Side-chain replacements in a minibinder against a LuxR family regulator

This site on a LuxR family transcriptional regulator from Bacteroidota poses a problem of mixed chemistry. Nonpolar patches on its helices lie among charged side chains and loops with exposed backbone, so a binder has to cover greasy surface while finding partners for the polar groups it buries. The binder here is a helical protein of 89 residues. All structures and binding outcomes are computational predictions, and none is measured experimentally.

Target sequence: MSLNKSASRYMVAIADDHRLVAESLSHLINDIPGFEVILIGSNGKVLLDKLANSPTLPDIAILDINMPEMNGVATARQLSETYPNIRLLALSMNDDETSVIQMIRSGCRGYLLKDCTQSELQRAMTEILERGFYYSDFVTGKLIHTIHKEEKNPDQLVRLTEREMEFLKYAASEMTYKEIANSMKLSERTIDGYREALFEKLQVKSRVGLVLFAIRAGWVKADRT

Starting binder sequence: SLSVKEKKELYEWVLDRILIAFVRGKVEKTLALLDEFGSLMKGYVSDAEIQYFKDMVRYVSAGSGNEKLKSFAVYFIAEELSEKIDEVQ

Predicted starting complex, target first:
């Protein structure tokens, strides 16, 4: 419900150990209609102390990843635990995959490089507050790369028997393995054998891995709902 | 009066249902199953953590054509919730 559009401003907190950066960022955000910076901390500990004493909590916190005393990952974790309604945006000089993943695992909903434009910052904050997340194409590429090492490439030649294919198609449903065994007129132990053989053959670790492989290979179609 | 092993098997089964529904594009079912998982796993996963995952499912499902981002979300949620199941005593 949009009943509070007429007077609302999103309230922003900043944690950054570079004073001029924090002040410039504060000025930049305060110039964006609908946003107001209400707290600035020189590190995560200072920000958490200010939040504990604040009568008003921010809607979004922008966190520098490399702060002294308490780094951005630790700050994000503690904010996520203590203030779960504050949404978190990471700001960083680094673009490495490890930093991106660590911040997402800590509860961040977006990750920007510090050299981003004002319009990108506004879009990121708006998308996080209104849609829950903001992943640029750059960040999306980093996130995807961290996972692909464990997935088998669908372009590889893989040959399944007719029975293995039948099992895989049933596995792509909501059926239990017992229900699959009944439908194929096989014992549950035989179904366990198919599952384990396909895990090895397709280089996957789980039922969902089997199903993702089958969809990528074009053997099963994903539903739209 | 389920044993720890029986509880973990139950939780793993619900997680499988979440992930299969998600991979198949059944967004509303995925969200409902995440709520069920959170209810079963009280004390190990918070309502806020469940909401984070629900918001991620909605986000990646709203964009057409980004199958790779959806794959990230599937594996991320699987890994994070599996770790929570491993903590069950």
């Amino acid at each position: 419900m949009s009943l509070n559009k007429s007077a609302s401003r999103y309230m922003v907190a900043i944690a950054d150990d570079h004073r001029l950066v924090a002040e410039s960022l504060s000025h930049l955000i305060n110039d964006i209609p609908g946003f107001e910076v209400i707290l600035i901390g020189s590190n995560g500990k200072v920000l958490l102390d200010k939040l504990a004493n604040s009568p008003t909590l921010p809607d979004i916190a922008i966190l520098d990843i490399n702060m002294p005393e308490m780094n951005g990952v630790a700050t994000a974790r503690q904010l996520s635990e203590t203030y779960p309604n504050i949404r978190l945006l990471a700001l960083s000089m680094n673009d490495d995959e490890t930093s991106v993943i660590q911040m997402i695992r800590s509860g961040c909903r977006g990750y920007l490089l510090k050299d981003c434009t004002q319009s990108e910052l506004q879009r990121a904050m708006t998308e996080i507050l209104e849609r829950g997340f903001y992943y640029s194409d750059f960040v999306t590429g980093k996130l995807i790369h961290t996972i692909h090492k464990e997935e088998k490439n669908p372009d590889q030649l893989v040959r399944l028997t007719e029975r293995e294919m039948e099992f895989l198609k049933y596995a792509a449903s909501e059926m239990t393995y017992k229900e699959i065994a009944n439908s194929m007129k096989l014992s549950e132990r035989t179904i366990d054998g198919y599952r384990e053989a396909l895990f090895e053959k397709l280089q996957v670790k789980s039922r969902v891995g089997l199903v993702l492989f089958a969809i990528r290979a074009g053997w099963v179609k994903a539903d739209r709902t | 009066s389920l044993s720890v092993k029986e509880k973990k098997e139950l939780y793993e089964w619900v997680l499988d249902r979440i992930l299969i529904a998600f991979v198949r594009g059944k967004v509303e079912k995925t969200l409902a199953l995440l709520d069920e998982f959170g209810s079963l796993m009280k004390g190990y996963v918070s309502d806020a953590e469940i909401q984070y995952f629900k918001d991620m499912v909605r986000y990646v499902s709203a964009g057409s054509g980004n199958e790779k981002l959806k794959s990230f979300a599937v594996y991320f949620i699987a890994e994070e919730l599996s770790e929570k199941i491993d903590e069950v005593q």

At the start, binder helix 1 lies against target V208, V211 and L212, helix 3 crosses target R109, F133 and Y135, and helix 4 meets target I104, R105, L143 and I147. Each round alters the parent sequence, meaning the best design so far, and is compared with it. All replacements are in the binder.

Round 1, R24→Y + Y59→I, is predicted to be very harmful. At the end of helix 1, tyrosine keeps the hydrogen bond to the backbone of target A172, but the salt bridge and backbone bond to target D223 disappear. In helix 3, isoleucine still touches target F133 and Y135 but has no hydroxyl to bond with the Y135 backbone. Either polar loss could contribute.

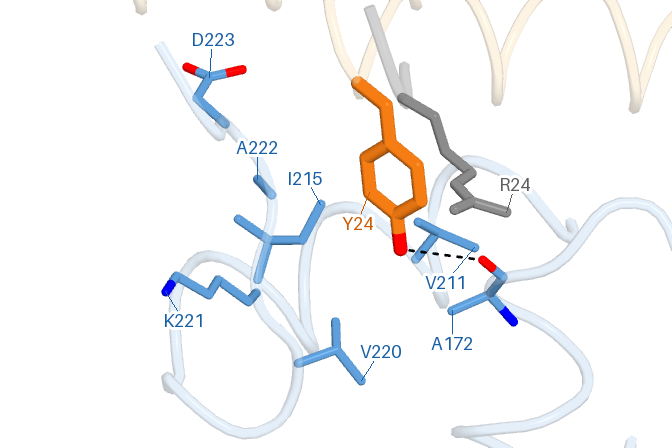
R24→Y near target A172, A222 and D223, with the old side chain gray, the new one orange and target residues blue. Dashes in these pictures mark polar contacts in a single prediction; a bond that most other predictions lack is treated as absent in the text.

In round 2, G25→I + K26→Q + M56→I + E67→D, predicted affinity falls steeply. The loop after helix 1 gains contact with target R224 through I25, but binder positions 24 and 26 both lose their salt bridges to target D223. Binder I56 still meets target F133 and position 67 has no stable contact, so the visible losses centre on the loop and the helix end before it.

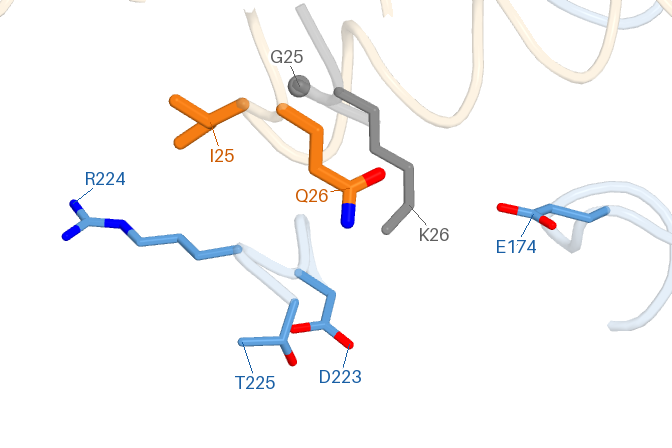
K26→Q and G25→I beside target D223, R224 and T225.

Round 3 brings Y52→I + Y59→H + K68→R + L69→E, which is expected to hurt badly. The binder cannot be placed reliably, so its new contacts are unknown. In the parent sequence, Y52 hydrogen bonds to the backbone of target I104 and C108, and L69 rests against target Y135 and T140. Removing that hydroxyl and charging a nonpolar contact are both plausible costs.

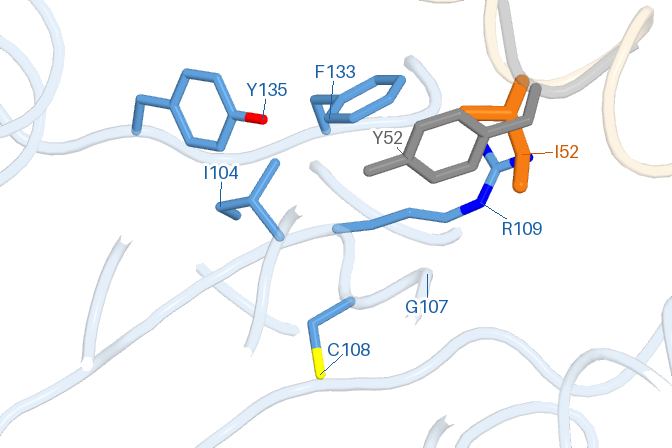
Y52→I overlaid on the parent's pose, with target I104, C108, R109 and F133.

Round 4, A62→E + S71→A, is predicted to diminish binding. Binder E62 gains a salt bridge to target R131, while alanine in helix 4 gives up the serine's hydrogen bond to target R216. Some links to target D223 also vanish, and the new ion pair apparently does not compensate.

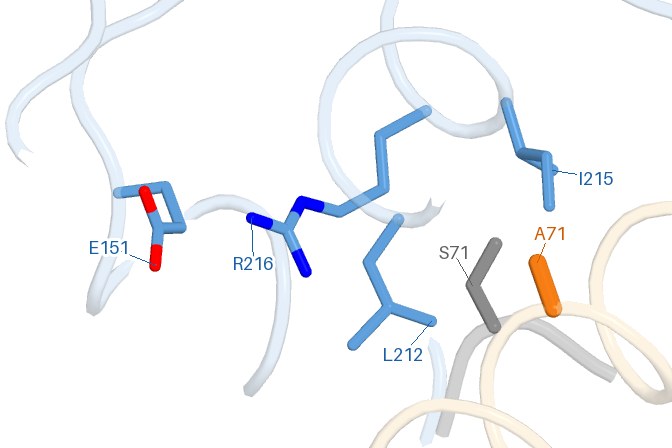
S71→A near target L212, I215 and R216.

Round 5, W13→Y + A48→G + K68→R + S71→E, is predicted to boost binding. In helix 1, Y13 keeps the contact with target T176 and adds a hydrogen bond to the backbone of target E174, whose side chain now pairs with binder R17. Binder E71 turns the hydrogen bond with target R216 into a salt bridge. These gains may outweigh the fading contact of G48 with target P84 and the closeness of R68 to the like charge of R216, though no replacement is isolated. All four enter the parent sequence.

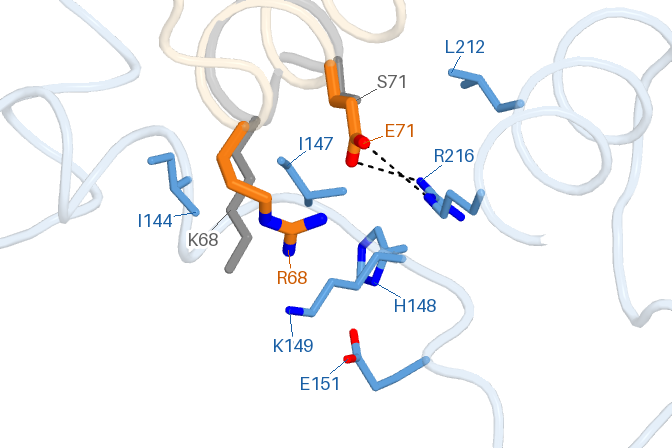
K68→R and S71→E with target I144, I147 and R216.

Round 6 tests D16→W + R24→E + G25→R + E80→W, which is predicted to be tolerated, with no clear gain. Binder W16 spreads from helix 1 over target S173, E174, R207, V208 and V211. However, E24 and R25 approach like charges on target E174 and R224, and W80 forfeits the salt bridge to target R105. Added packing may offset poorer electrostatics, and the parent sequence stays.

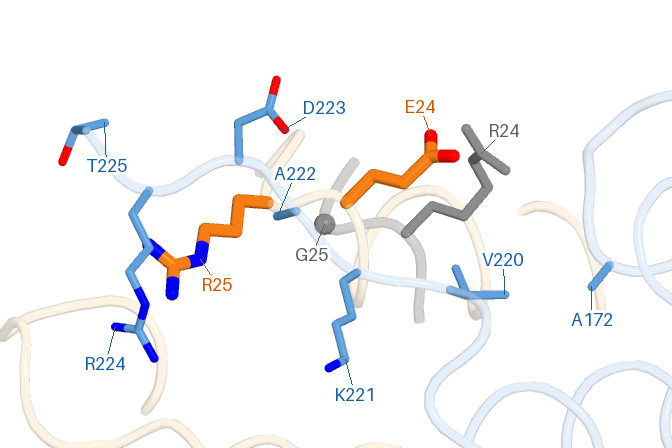
R24→E and G25→R near target A172, A222, D223 and R224.

With K70→L + Y75→E in round 7, predicted affinity falls. Position 70 hardly engages the target in either form. Further along helix 4, the ring of Y75 spans target I147 and L212, whereas glutamate keeps only I147. A carboxylate is probably a poor match for this nonpolar patch.

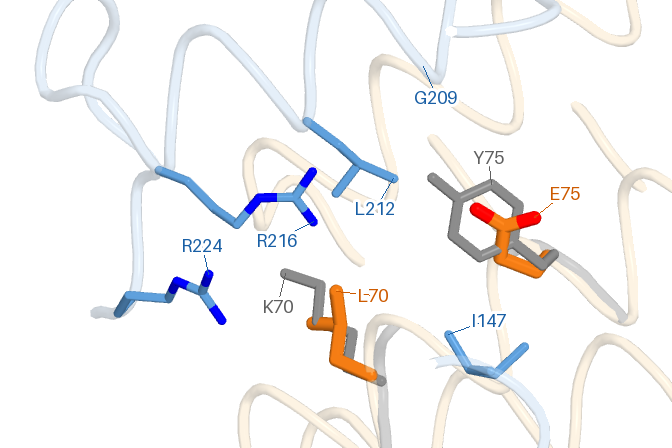
Y75→E and K70→L with target I147, L212 and R224.

Round 8, Y52→H + Y75→E, is expected to hurt. Histidine preserves the packing against target G107, R109 and F133 and hydrogen bonds to R109, but the shorter side chain loses the bonds to the backbone of I104 and C108. Binder E75 again leaves target L212, so the cost cannot be assigned to histidine alone.

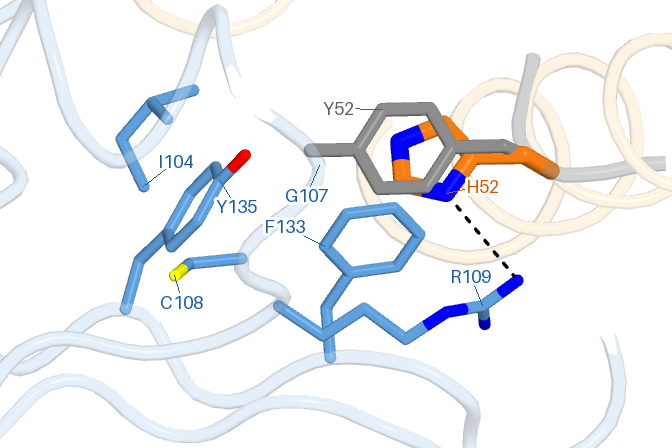
Y52→H among target I104, G107, C108, R109 and F133.

The round 9 set, R24→K + F72→D + V74→L + Y75→V, is predicted to be severely damaging. No dependable complex emerges. In the parent sequence, F72 and Y75 cover target L143, I147 and L212, and exchanging their rings for an acid and a small branched side chain probably undermines that hydrophobic contact.

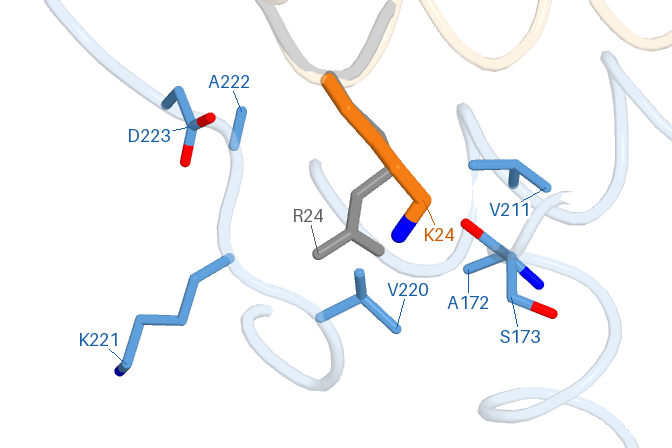
R24→K overlaid on the parent's pose, near target A172, K221 and D223.

In round 10, K26→E + Y52→I + M56→I + Y59→H is predicted to diminish binding greatly. The binder's placement is uncertain, leaving only the old contacts as a guide. The set removes both helix 3 tyrosines that bond to the target backbone and reverses the charge that paired with target D223.

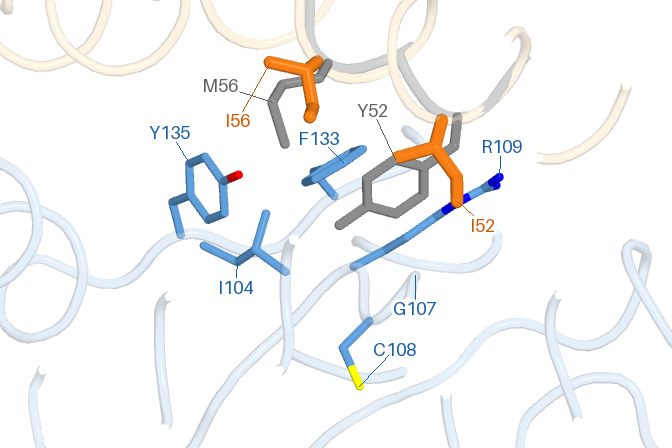
Y52→I and M56→I with target I104, C108, F133 and Y135.

Round 11, M56→W + R68→E, is predicted to be harmful. Binder E68 retains the contact with target I144. Tryptophan reaches beyond target F133 to Y135, while binder Y59 and L69 lose their hold on Y135, including the backbone hydrogen bond. The larger ring seems to displace its own neighbours.

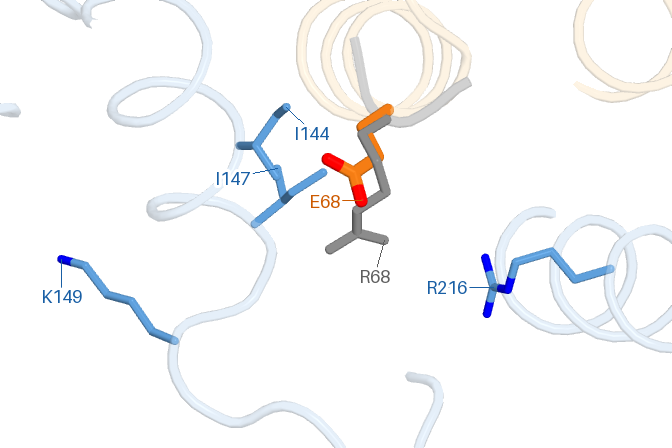
R68→E near target I144, I147 and R216.

Round 12 combines K26→E + D55→W + M56→V + F72→Y, and predicted affinity falls sharply. The modelled complex is too uncertain to interpret. Tryptophan cannot reproduce the salt bridge from D55 to target R109, and Y72 brings a hydroxyl where phenylalanine met target L143 and I147, but the cause remains unresolved.

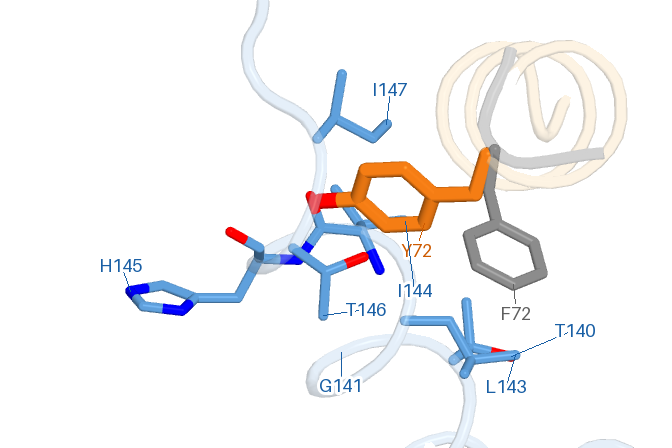
F72→Y overlaid on the parent's pose, with target L143, I144 and I147.

Round 13, G48→F + Y52→T, is expected to hurt considerably. Phenylalanine in helix 3 gains contact with target S80, P84 and G107, but threonine only grazes target R109 and F133 and makes none of the tyrosine's backbone bonds. Binder Y59 also loses target Y135. The added packing appears unable to substitute for the tyrosine contacts.

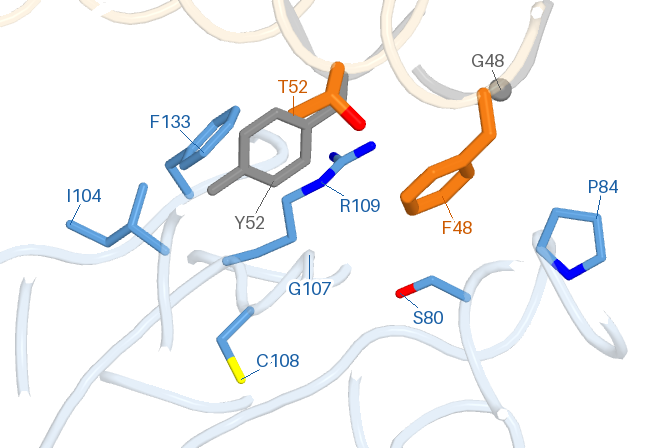
Y52→T and G48→F with target S80, P84, R109 and F133.

In round 14, R24→Q + D55→L + R68→N + L69→W is predicted to be highly damaging. No trustworthy binding arrangement is found. Possible reasons include the loss of the acid facing target R109 and crowding where binder L69 fitted against target Y135 and L143.

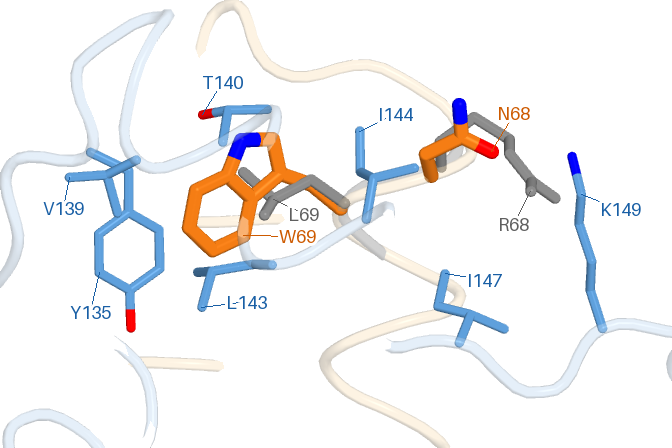
R68→N and L69→W overlaid on the parent's pose, near target Y135, L143 and I144.

Round 15, R24→K + K26→E, is predicted to be harmless but to bring no benefit. Binder K24 keeps the hydrogen bonds to the backbone of target A172 and D223, while E26 trades a salt bridge for a like charge beside D223. That ion pair therefore seems dispensable, at least alongside K24. The parent sequence is unchanged.

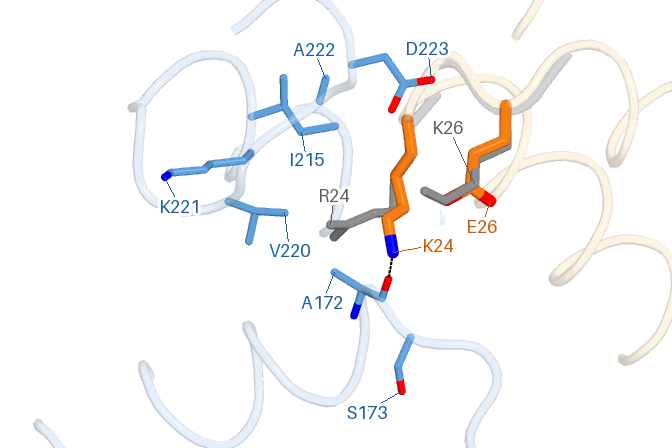
R24→K and K26→E near target A172, K221 and D223.

With D16→A + R24→K in round 16, predicted affinity rises sharply. Alanine sits lightly beside target R207, V208 and V211, and lysine lies against target V220 while keeping the backbone bond to D223. Along helix 1, binder E12 gains target S206 and Y13 gains packing with target E174 and R207, although binder L19, I20 and V23 shed some contacts. Removing an acid beside nonpolar surface may let the helix settle better. The lack of gain with K24 in round 15 points toward A16, but neither is tested alone. Both enter the parent sequence.

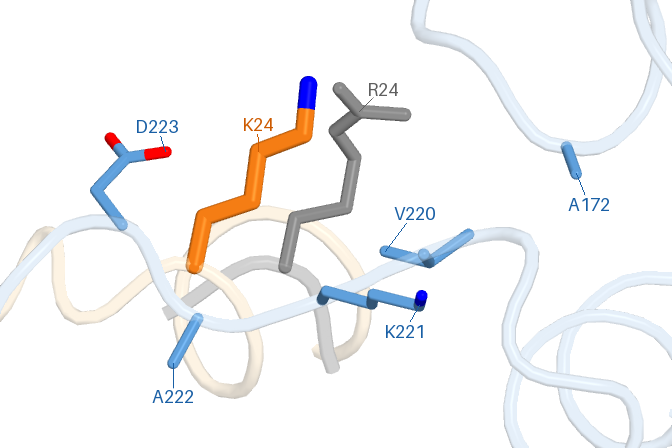
R24→K with target A172, V220 and D223.

Round 17, Y13→H + Y52→I + Y59→H + Y75→M, is predicted to be strongly harmful. Binder H13 preserves the bond to the backbone of target E174, and H59 bonds to the backbone of target F133 instead of Y135. Binder I52 loses the bonds to target I104 and C108, and M75 only brushes target L212. Those last two positions show the clearest losses and may account for much of the effect.

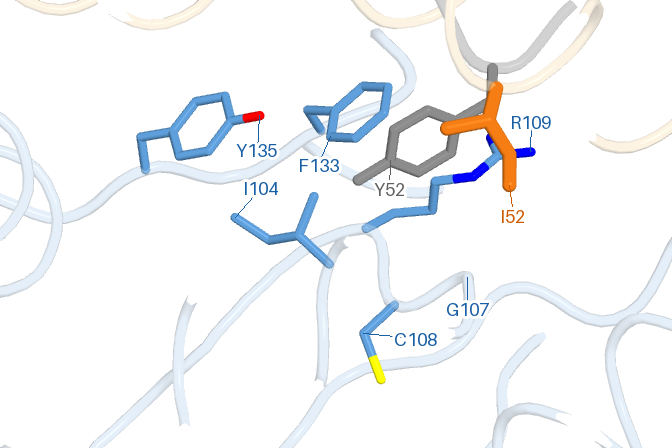
Y52→I among target I104, G107, C108, R109 and F133.

The best design overall comes from round 16 and carries W13→Y + D16→A + R24→K + A48→G + K68→R + S71→E. Its interface is modelled with confidence, and its predicted binding is far better than that of the start.

Final binder sequence: SLSVKEKKELYEYVLARILIAFVKGKVEKTLALLDEFGSLMKGYVSDGEIQYFKDMVRYVSAGSGNERLKEFAVYFIAEELSEKIDEVQ

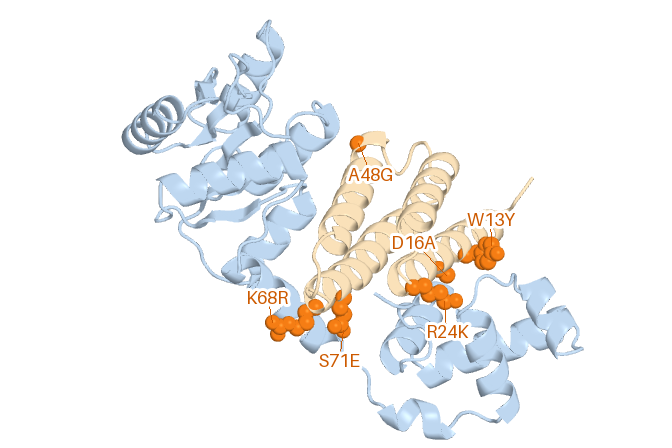
The final complex, with the target pale blue, the binder pale orange and side chains that differ from the start as orange spheres.

Although every round changes several positions, the predictions consistently favor tyrosines at binder positions 52 and 59, whose rings cover target F133 while their hydroxyls can reach exposed backbone. Between them, they favor an acid at 55 facing target R109 and a flexible methionine at 56. In helix 4, they favor nonpolar L69 and aromatic F72 and Y75 over target Y135, L143, I147 and L212, with glutamate at 71 near target R216, although that salt bridge is not evident in the final model. In helix 1, the favored combination is a hydrogen-bonding ring at 13, a small neutral residue at 16 and lysine at 24 with its backbone bonded to target D223, while the charge at 26 appears less critical. The predictions argue against shortening the helix 3 tyrosines, placing acids at 69, 72 or 75, and adding bulk at 56 or 69.